# A helical minibinder on a fibrinogen C-terminal domain

The starting design was an 86-residue minibinder that laid its first and third helices against a loop-rich surface of its target, a fibrinogen C-terminal domain-containing protein from Euteleostomi.

Target sequence: MSGASIPASLDPGTGAKNCKELQEKGAVISDWYTIYPEGEKPMKVLCDMHTDGGGWIVIQRRWDGSVDFTRNWSAYKIGFGSRHEFWLGNEKIHKLTTHGKWELRVDLHGFDEVKHFAKYSSFKILGECEKFKLWLGSFIGGTAGDSLSQHHNMKFSTFDEDNDESTATHCAKLFKGGWWFKSCHSAFMNGQYLKGEHKESFVGINWETGRGEFYSYAHVEMKIRPIL

Starting design: MRKRGDDLSPAIQRMFFVFAKRADRNRGKRAAARRASEEFLELALAEVEAGNGTKRGLRDYLRRELKSASRNAQRFIRRLLRSLRR

Here is the predicted structure of the unmutated complex.
């Protein structure tokens, strides 16, 4: 009985380069998988096989507020979190997006179960020597509207690495999370988990064009999928 | 040596960010811009009176922000700086 084939998701020596390849090879369950990006060490990633045709690598997720997102440069570089809430890590995101072209989807679900999304035609981040700068393509659509394009070409900042575009304000310190701050932001997936409405403007998980400066979302994801 | 924002509470800095952002959305609306600057100064000076910064610190913060601000935010900041003169 040694002739039975092993699914590609269970064979690390010949595994898929991304979640889309896993899906094409028959993976149908959204779950954690090991992928084998071209020229990189294997990575464990969460694959979303269901949303918008599936095949997405989830690079950021918020669910219940159990994980602290007020982390330093090293933590945002390496990645942090749990199975359910996490930042994949800027080094991994850079390595994934350096080869080929990747689209971005952002999902934003309210506590009232209203679901919004935003999609961008391309997404990558540059290397650490460019401070993991965001390189974002055009907004192609979504019910959340476009709050992320203003962050295009912005460097990543953390409370211990101030790379924003303000001369007097340290945005990452002020808003207590790592992000591609300008002066300071219109979208902030890594903000404080404030469970809906909050009194201070832009201190939560906010999307300005979506539910505005006073609403922090219940479930959010940033996810990427190869185009070609 | 003082750091960015050291003389102002985070609350004043967040208020400035919000009001500057509103100024960008309300370009060309002179009455709205005046009301926003008056509202910001009222709130910021109340924080100063509560011990959460100094008037000099607020002025210095605004001068530094002017260097990186958008054109509409620069107009907003210049209005604030004029109002802080005696």

In the binder's first helix, Gln13, Arg14 and Phe17 covered a largely nonpolar target patch that included Leu174, Phe175 and Phe202, while Lys21 and Arg25 paired with the target's Glu208. The third helix set Tyr61, Arg64, Glu65 and Ser68 along the target loop from Glu165 to Thr169. Throughout, residues numbered up to 86 are the binder's, and higher numbers are the target's.

Every complex was modelled, and every binding outcome was predicted from those models rather than measured. Each round was compared with the parent sequence, the best design up to that point.

## Round 1. Position 17

The first mutation put histidine in place of Phe17, whose ring lay among the target's Phe175, Ser183, Cys184, His185 and Phe202. The variant ranked far lower and was discarded. It could not be placed reliably on the target, which suggested that a smaller, more polar ring was a poor match for this nonpolar site.

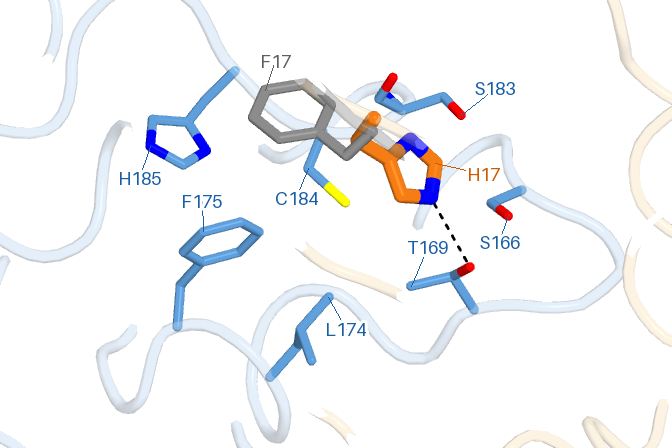
Histidine (new side chain, orange) in place of Phe17 (old side chain, gray), with target residues including Phe175, Cys184 and His185 in blue. Throughout, dashed lines are the polar contacts of just the one model drawn; a bond that most other predictions lack is treated as absent in the text.

## Round 2. Position 25

Histidine was next tried in place of Arg25, which formed a salt bridge from the first helix to Glu208. The ranking was essentially unchanged, and the parent sequence stood. His25 found no lasting partner, while Lys3, in a binder loop, gained salt bridges to Asp162 and Asp164 and a hydrogen bond to the Ser166 backbone. The lost bridge may have been worth little, or these gains may have offset it.

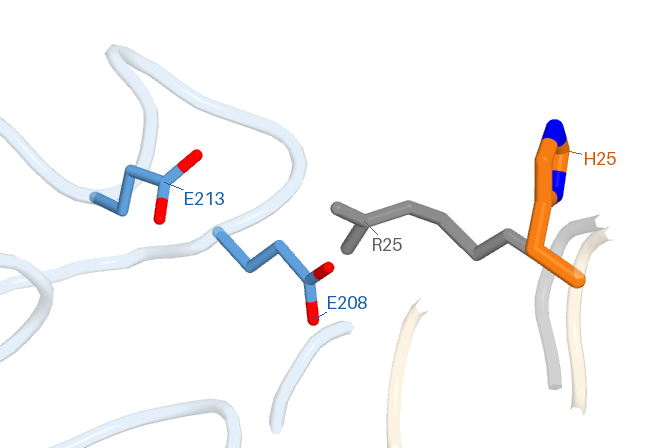
Histidine in place of Arg25, with the target's Glu208 and Glu213.

## Round 3. Positions 14 and 67

This round combined aspartate in place of Arg14 with leucine in place of Lys67. Arg14 had rested against Leu174 and Phe175 and paired with Glu200, whereas Lys67, in the third helix, only grazed Thr167.

The pair ranked far lower and was dropped. No dependable binding geometry emerged. A carboxylate beside nonpolar side chains and the acidic Glu200 was a plausible cause, although the two mutations were not tested separately.

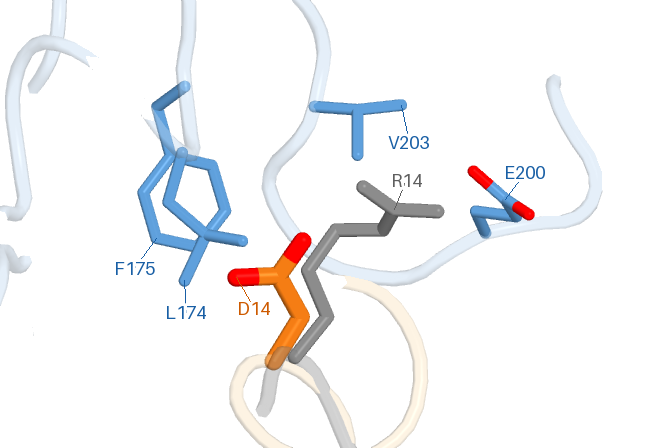
Aspartate in place of Arg14, overlaid on the earlier design's pose, with the target's Leu174, Phe175, Glu200 and Val203.

## Round 4. Position 67

Proline was introduced in place of Lys67, the residue that brushed Thr167. This design ranked higher and became the parent sequence. Pro67 made equally slight contact, and Glu65 lost its hydrogen bond to the Thr169 backbone, so the contacts did not explain the gain. Proline restricts the backbone and can bend a helix, which may have changed how this one met the target loop.

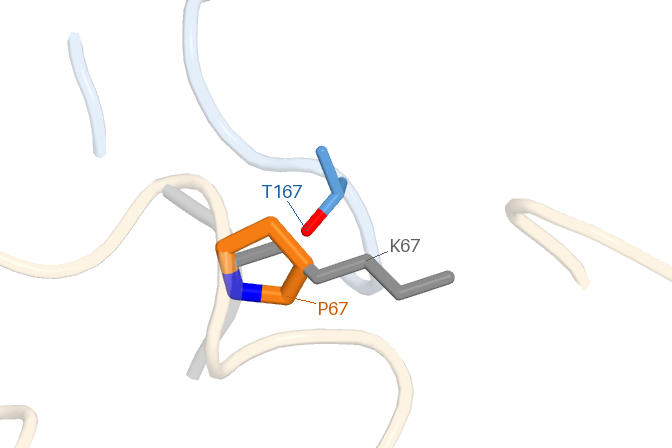
Proline in place of Lys67, with the target's Thr167.

## Round 5. Positions 10 and 61

Valine in place of Pro10 was paired with histidine in place of Tyr61. Pro10, in the first helix, had just reached Leu174, and Tyr61 had leaned on Ala168 while hydrogen bonding to Thr169.

The result ranked lower, and neither mutation was kept. Val10 settled against Leu174, and His61 retained Ala168 but lacked the bond to Thr169. Arg14 gained contact with Val203 and a hydrogen bond to the Leu174 backbone, but also approached the positively charged Lys176. The missing bond or this repulsion could have outweighed the added packing.

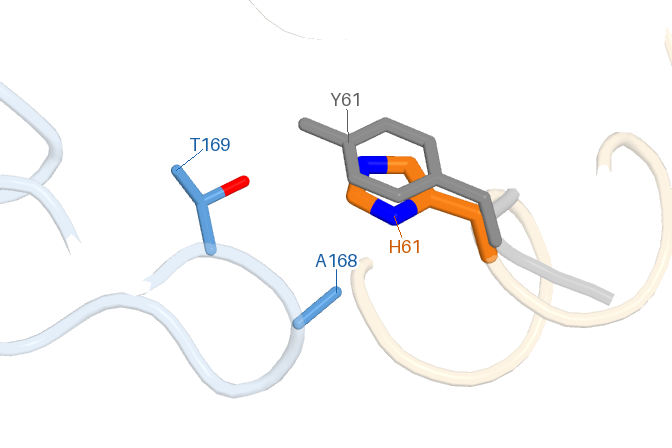
Histidine in place of Tyr61, with the target's Ala168 and Thr169.

## Round 6. Positions 2 and 64

The mutations were lysine in place of Arg2, a loop residue without a regular target partner, and asparagine in place of Arg64, which touched Ala168 and hydrogen bonded through its backbone to Thr167.

The variant ranked about level with the parent sequence and was not adopted. Lys2 remained free, Asn64 kept the backbone bond but left Ala168, and Lys21 lost a hydrogen bond to Ser186. Since a backbone bond needs no particular side chain, its survival may explain the tolerance at position 64.

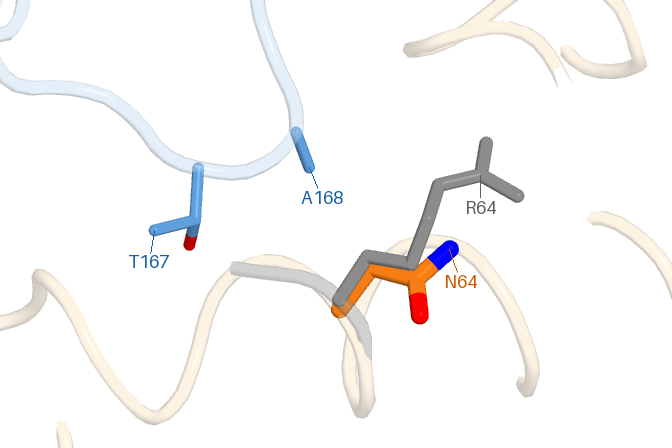
Asparagine in place of Arg64, with the target's Thr167 and Ala168.

## Round 7. Position 2

Tyrosine was tested in place of the unengaged Arg2. The ranking hardly moved, and arginine stayed. Tyr2 also made no persistent contact, consistent with a position outside the interface.

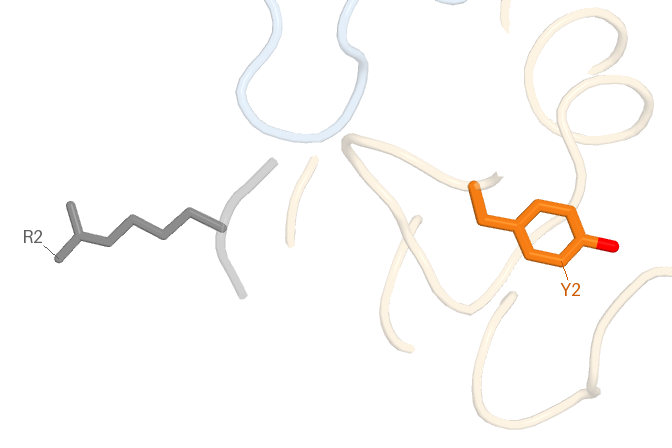
Tyrosine in place of Arg2, with the old binder overlaid on the new pose and no target residue near enough to draw.

## Round 8. Position 3

Asparagine went in place of Lys3. In the parent sequence, this lysine bridged to Asp162 and Asp164, hydrogen bonded to the Ser166 backbone and lay against Thr167.

The design ranked about the same, and lysine was retained. Asn3 held none of those contacts steadily. Salt bridges from a mobile loop often do little more than repay the cost of shedding water and fixing the chain, which may have been the case here.

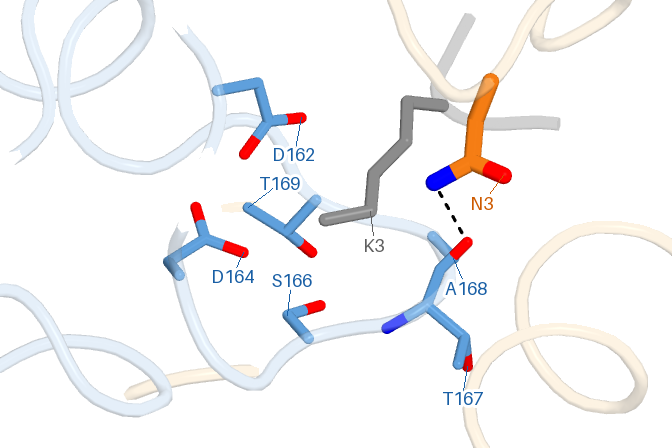
Asparagine in place of Lys3, with target residues including Asp162, Asp164, Ser166 and Thr167.

## Round 9. Position 17

Serine was put in place of Phe17, the ring seated against Phe175, Phe202 and the stretch from Ser183 to His185. It ranked far lower and was rejected. Ser17 only skimmed Phe175, Ser183 and Cys184, and a new salt bridge from Arg22 to Glu213 did not compensate. Together with the histidine result, this implied that the site needed both bulk and nonpolar character.

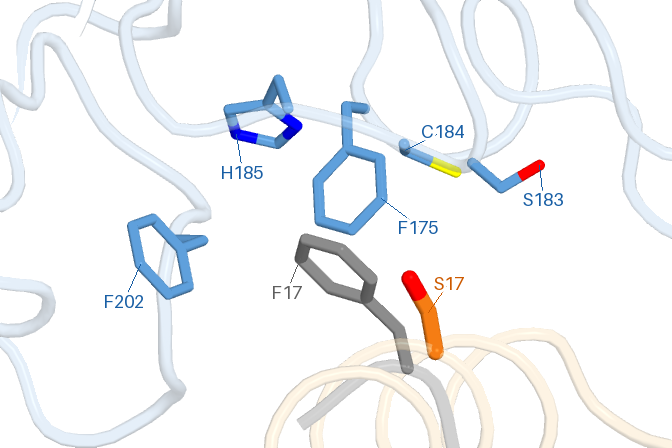
Serine in place of Phe17, with target residues including Phe175, His185 and Phe202.

## Round 10. Position 67

This mutation set tyrosine in place of Pro67, which had only marginal contact with Thr167. The variant ranked lower, so proline remained. Tyr67 engaged Thr167 no more closely, and Glu65 traded a hydrogen bond to the Ala168 backbone for one to that of Thr169. Proline had now outranked both lysine and tyrosine, pointing tentatively to an effect on backbone shape.

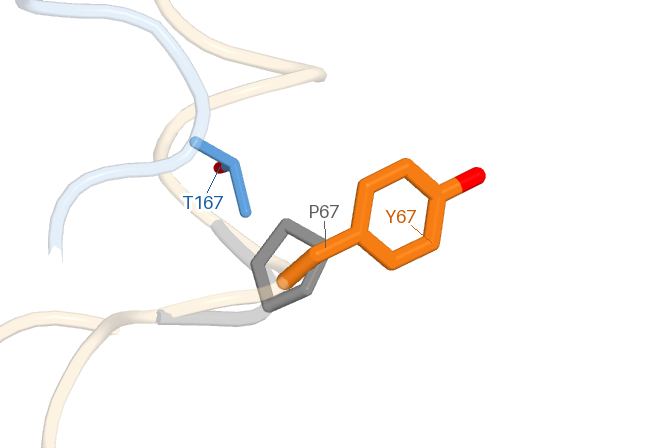
Tyrosine in place of Pro67, with the target's Thr167.

## Round 11. Position 68

Threonine was tried in place of Ser68. The serine nestled against Ser166 and Thr167, hydrogen bonding to the backbones of Glu165 and Thr167 and to the Thr167 side chain.

The design ranked lower and was set aside. Thr68 lost those bonds and kept only faint contact with Glu165 and Thr167. Although threonine preserves the hydroxyl, its extra methyl group probably prevented the same close approach.

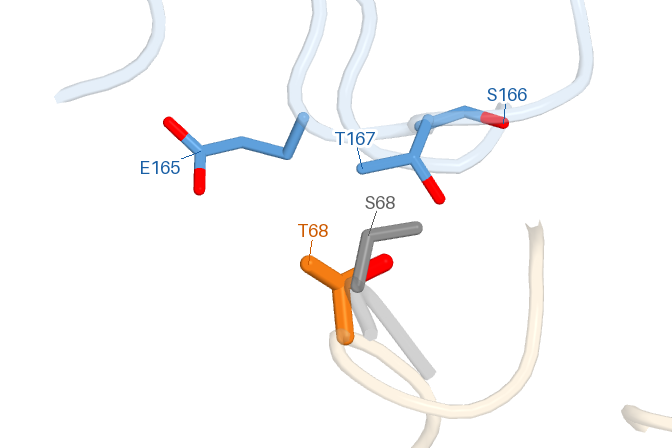
Threonine in place of Ser68, with the target's Glu165, Ser166 and Thr167.

## Round 12. Position 18

Alanine was introduced in place of Val18, a first-helix residue that by now made only glancing contact with Ser201, Phe202 and Glu213. The variant ranked higher and was carried forward as the parent sequence. Ala18 lightly touched Ser201 and Glu213, and Arg14 gained packing against Glu200. Alanine's small size and strong preference for helices may have helped this segment settle.

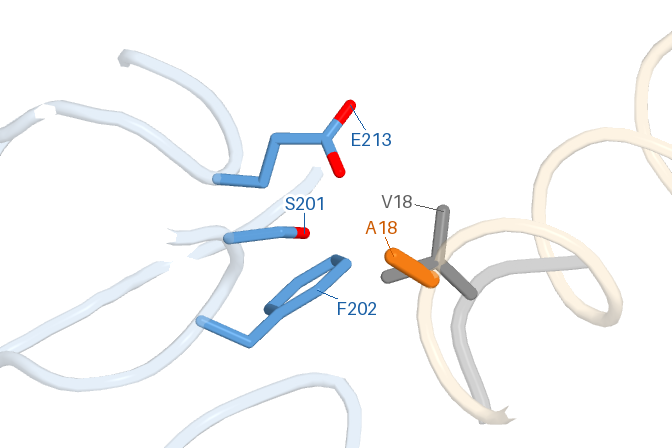
Alanine in place of Val18, with the target's Ser201, Phe202 and Glu213.

## Round 13. Position 61

Leucine went in place of Tyr61, the partner of Ala168 and Thr169. This design ranked far lower, and tyrosine was kept. Leu61 still met Ala168 but could not hydrogen bond to Thr169. Although Gln13 gained contact with Thr169, Lys21 lost its bond to the His185 backbone, and Ser68 lost both its Ser166 contact and its bond to the Thr167 backbone. Changes in both helices suggested that the tyrosine helped position the whole binder.

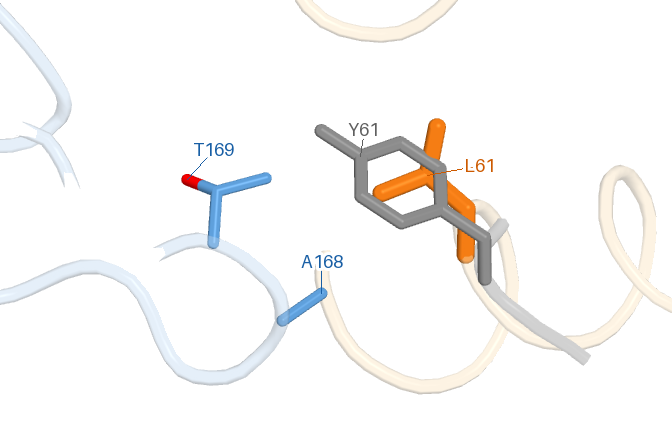
Leucine in place of Tyr61, with the target's Ala168 and Thr169.

## Round 14. Position 18

Asparagine was tested in place of Ala18, which sat just within reach of Ser201 and Glu213. It ranked lower and was not retained. Asn18 pressed against Ser201 and hydrogen bonded to it, so added contact alone brought no benefit. Like valine, asparagine is larger than alanine and less suited to a helix, which could account for both comparisons.

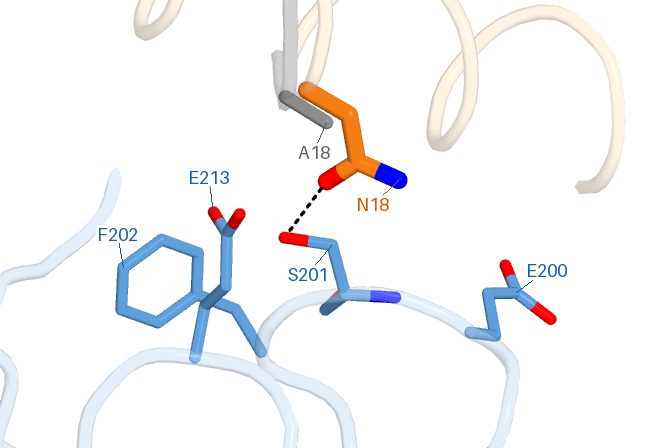
Asparagine in place of Ala18, with the target's Glu200, Ser201, Phe202 and Glu213.

## Round 15. Positions 3 and 13

Arginine in place of Lys3 came together with alanine in place of Gln13. Lys3 had engaged Asp162, Asp164, Ala168 and the Ser166 backbone, while Gln13 lay against Leu174.

The combination ranked far lower and was abandoned. Arg3 had no stable partner, while Ala13 still met Leu174. Arg4 gained contact with Ala168 and His170, but Arg14 lost its packing against Glu200, and Arg25 lost a bridge to Glu213. The earlier tolerance of asparagine at position 3 cast some suspicion on shortening Gln13, though neither mutation was isolated.

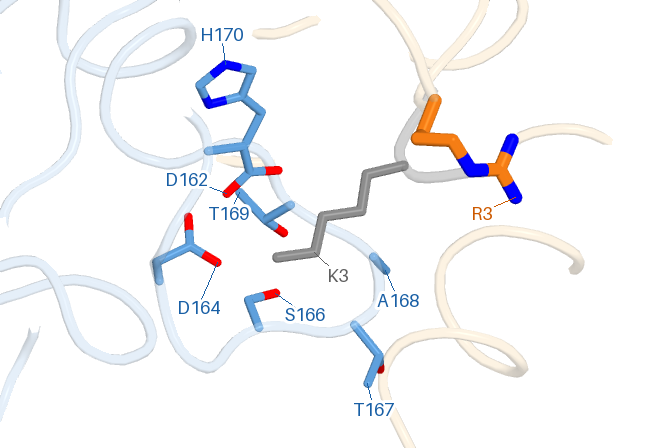
Arginine in place of Lys3, with target residues including Asp162, Asp164, Ser166 and Ala168.

## Round 16. Position 25

Glutamate was put in place of Arg25, which in this parent sequence bridged to both Glu208 and Glu213. The charge reversal ranked lower and was dropped. Glu25 sat near the similarly charged Glu208, and Arg22 took up the bridge to Glu213. Arg14 lost its packing against Glu200, and Lys21 its bond to the His185 backbone. Since histidine had been tolerated earlier, repulsion seemed a likelier cause than the absence of arginine.

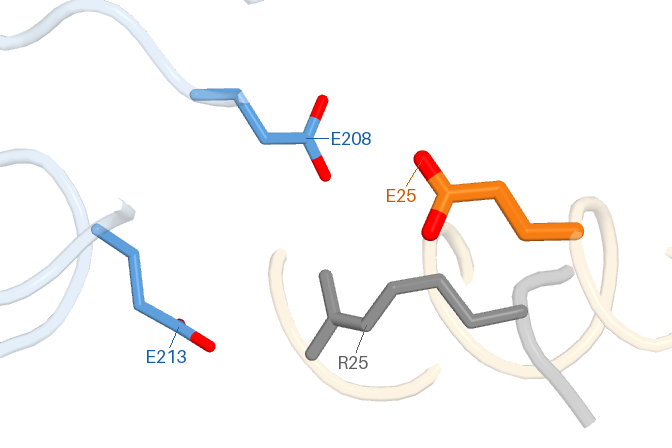
Glutamate in place of Arg25, with the target's Glu208 and Glu213.

## Round 17. Positions 14 and 64

Leucine in place of Arg14 was combined with valine in place of Arg64. Arg14 had lain across Leu174, Phe175 and Glu200, forming a salt bridge with the glutamate. Arg64 had touched Ala168 and bonded through its backbone to Thr167.

The pair ranked higher, and both were kept. Leu14 gave up the salt bridge but retained the packing and extended it to Val203. Val64 preserved its predecessor's contacts and added packing against Thr167. The Glu65 backbone gained a hydrogen bond to Thr167, while Phe17 lost contact with Ser183. Compact nonpolar side chains probably fitted these surfaces better, although the share due to each was unknown.

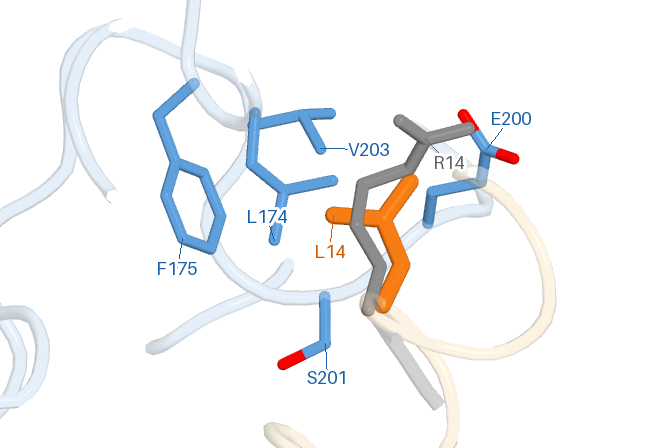
Leucine in place of Arg14, with target residues including Leu174, Phe175, Glu200 and Val203.

## The final design

The best design came from round 17 and carried Leu14, Ala18, Val64 and Pro67. It ranked far higher than the starting design, and its interface was predicted with confidence.

Final design: MRKRGDDLSPAIQLMFFAFAKRADRNRGKRAAARRASEEFLELALAEVEAGNGTKRGLRDYLRVELPSASRNAQRFIRRLLRSLRR

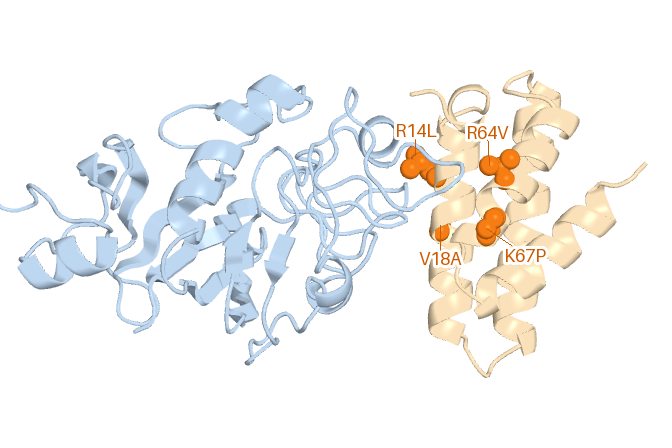
The final complex, with the target in pale blue, the binder in pale orange and side chains that differ from the start as orange spheres.

## What this target wants from a binder

Along the first helix, the predictions favored a nonpolar center: phenylalanine at 17 against the target's Phe175 and Phe202, and leucine at 14 against Leu174 and Val203, the latter tested only alongside Val64. Small, helix-forming alanine suited position 18. Gln13 remained against Leu174, while Lys21 and Arg25 complemented the acidic edge formed by Glu208 and Glu213.

Along the third helix, they favored a close, hydrogen-bonded fit to the target loop around Thr167, supplied by tyrosine at 61, glutamate at 65 and serine at 68, with valine packing at 64. Proline was preferred at 67 despite scant contact.

The predictions argued against smaller polar residues at 17, extra bulk at 18 or 68, leucine at 61, and negative charge at 25 and probably 14. Positions 2 and 3 tolerated some substitutions, even one that removed salt bridges, so a modelled contact was not in itself evidence of stronger predicted binding.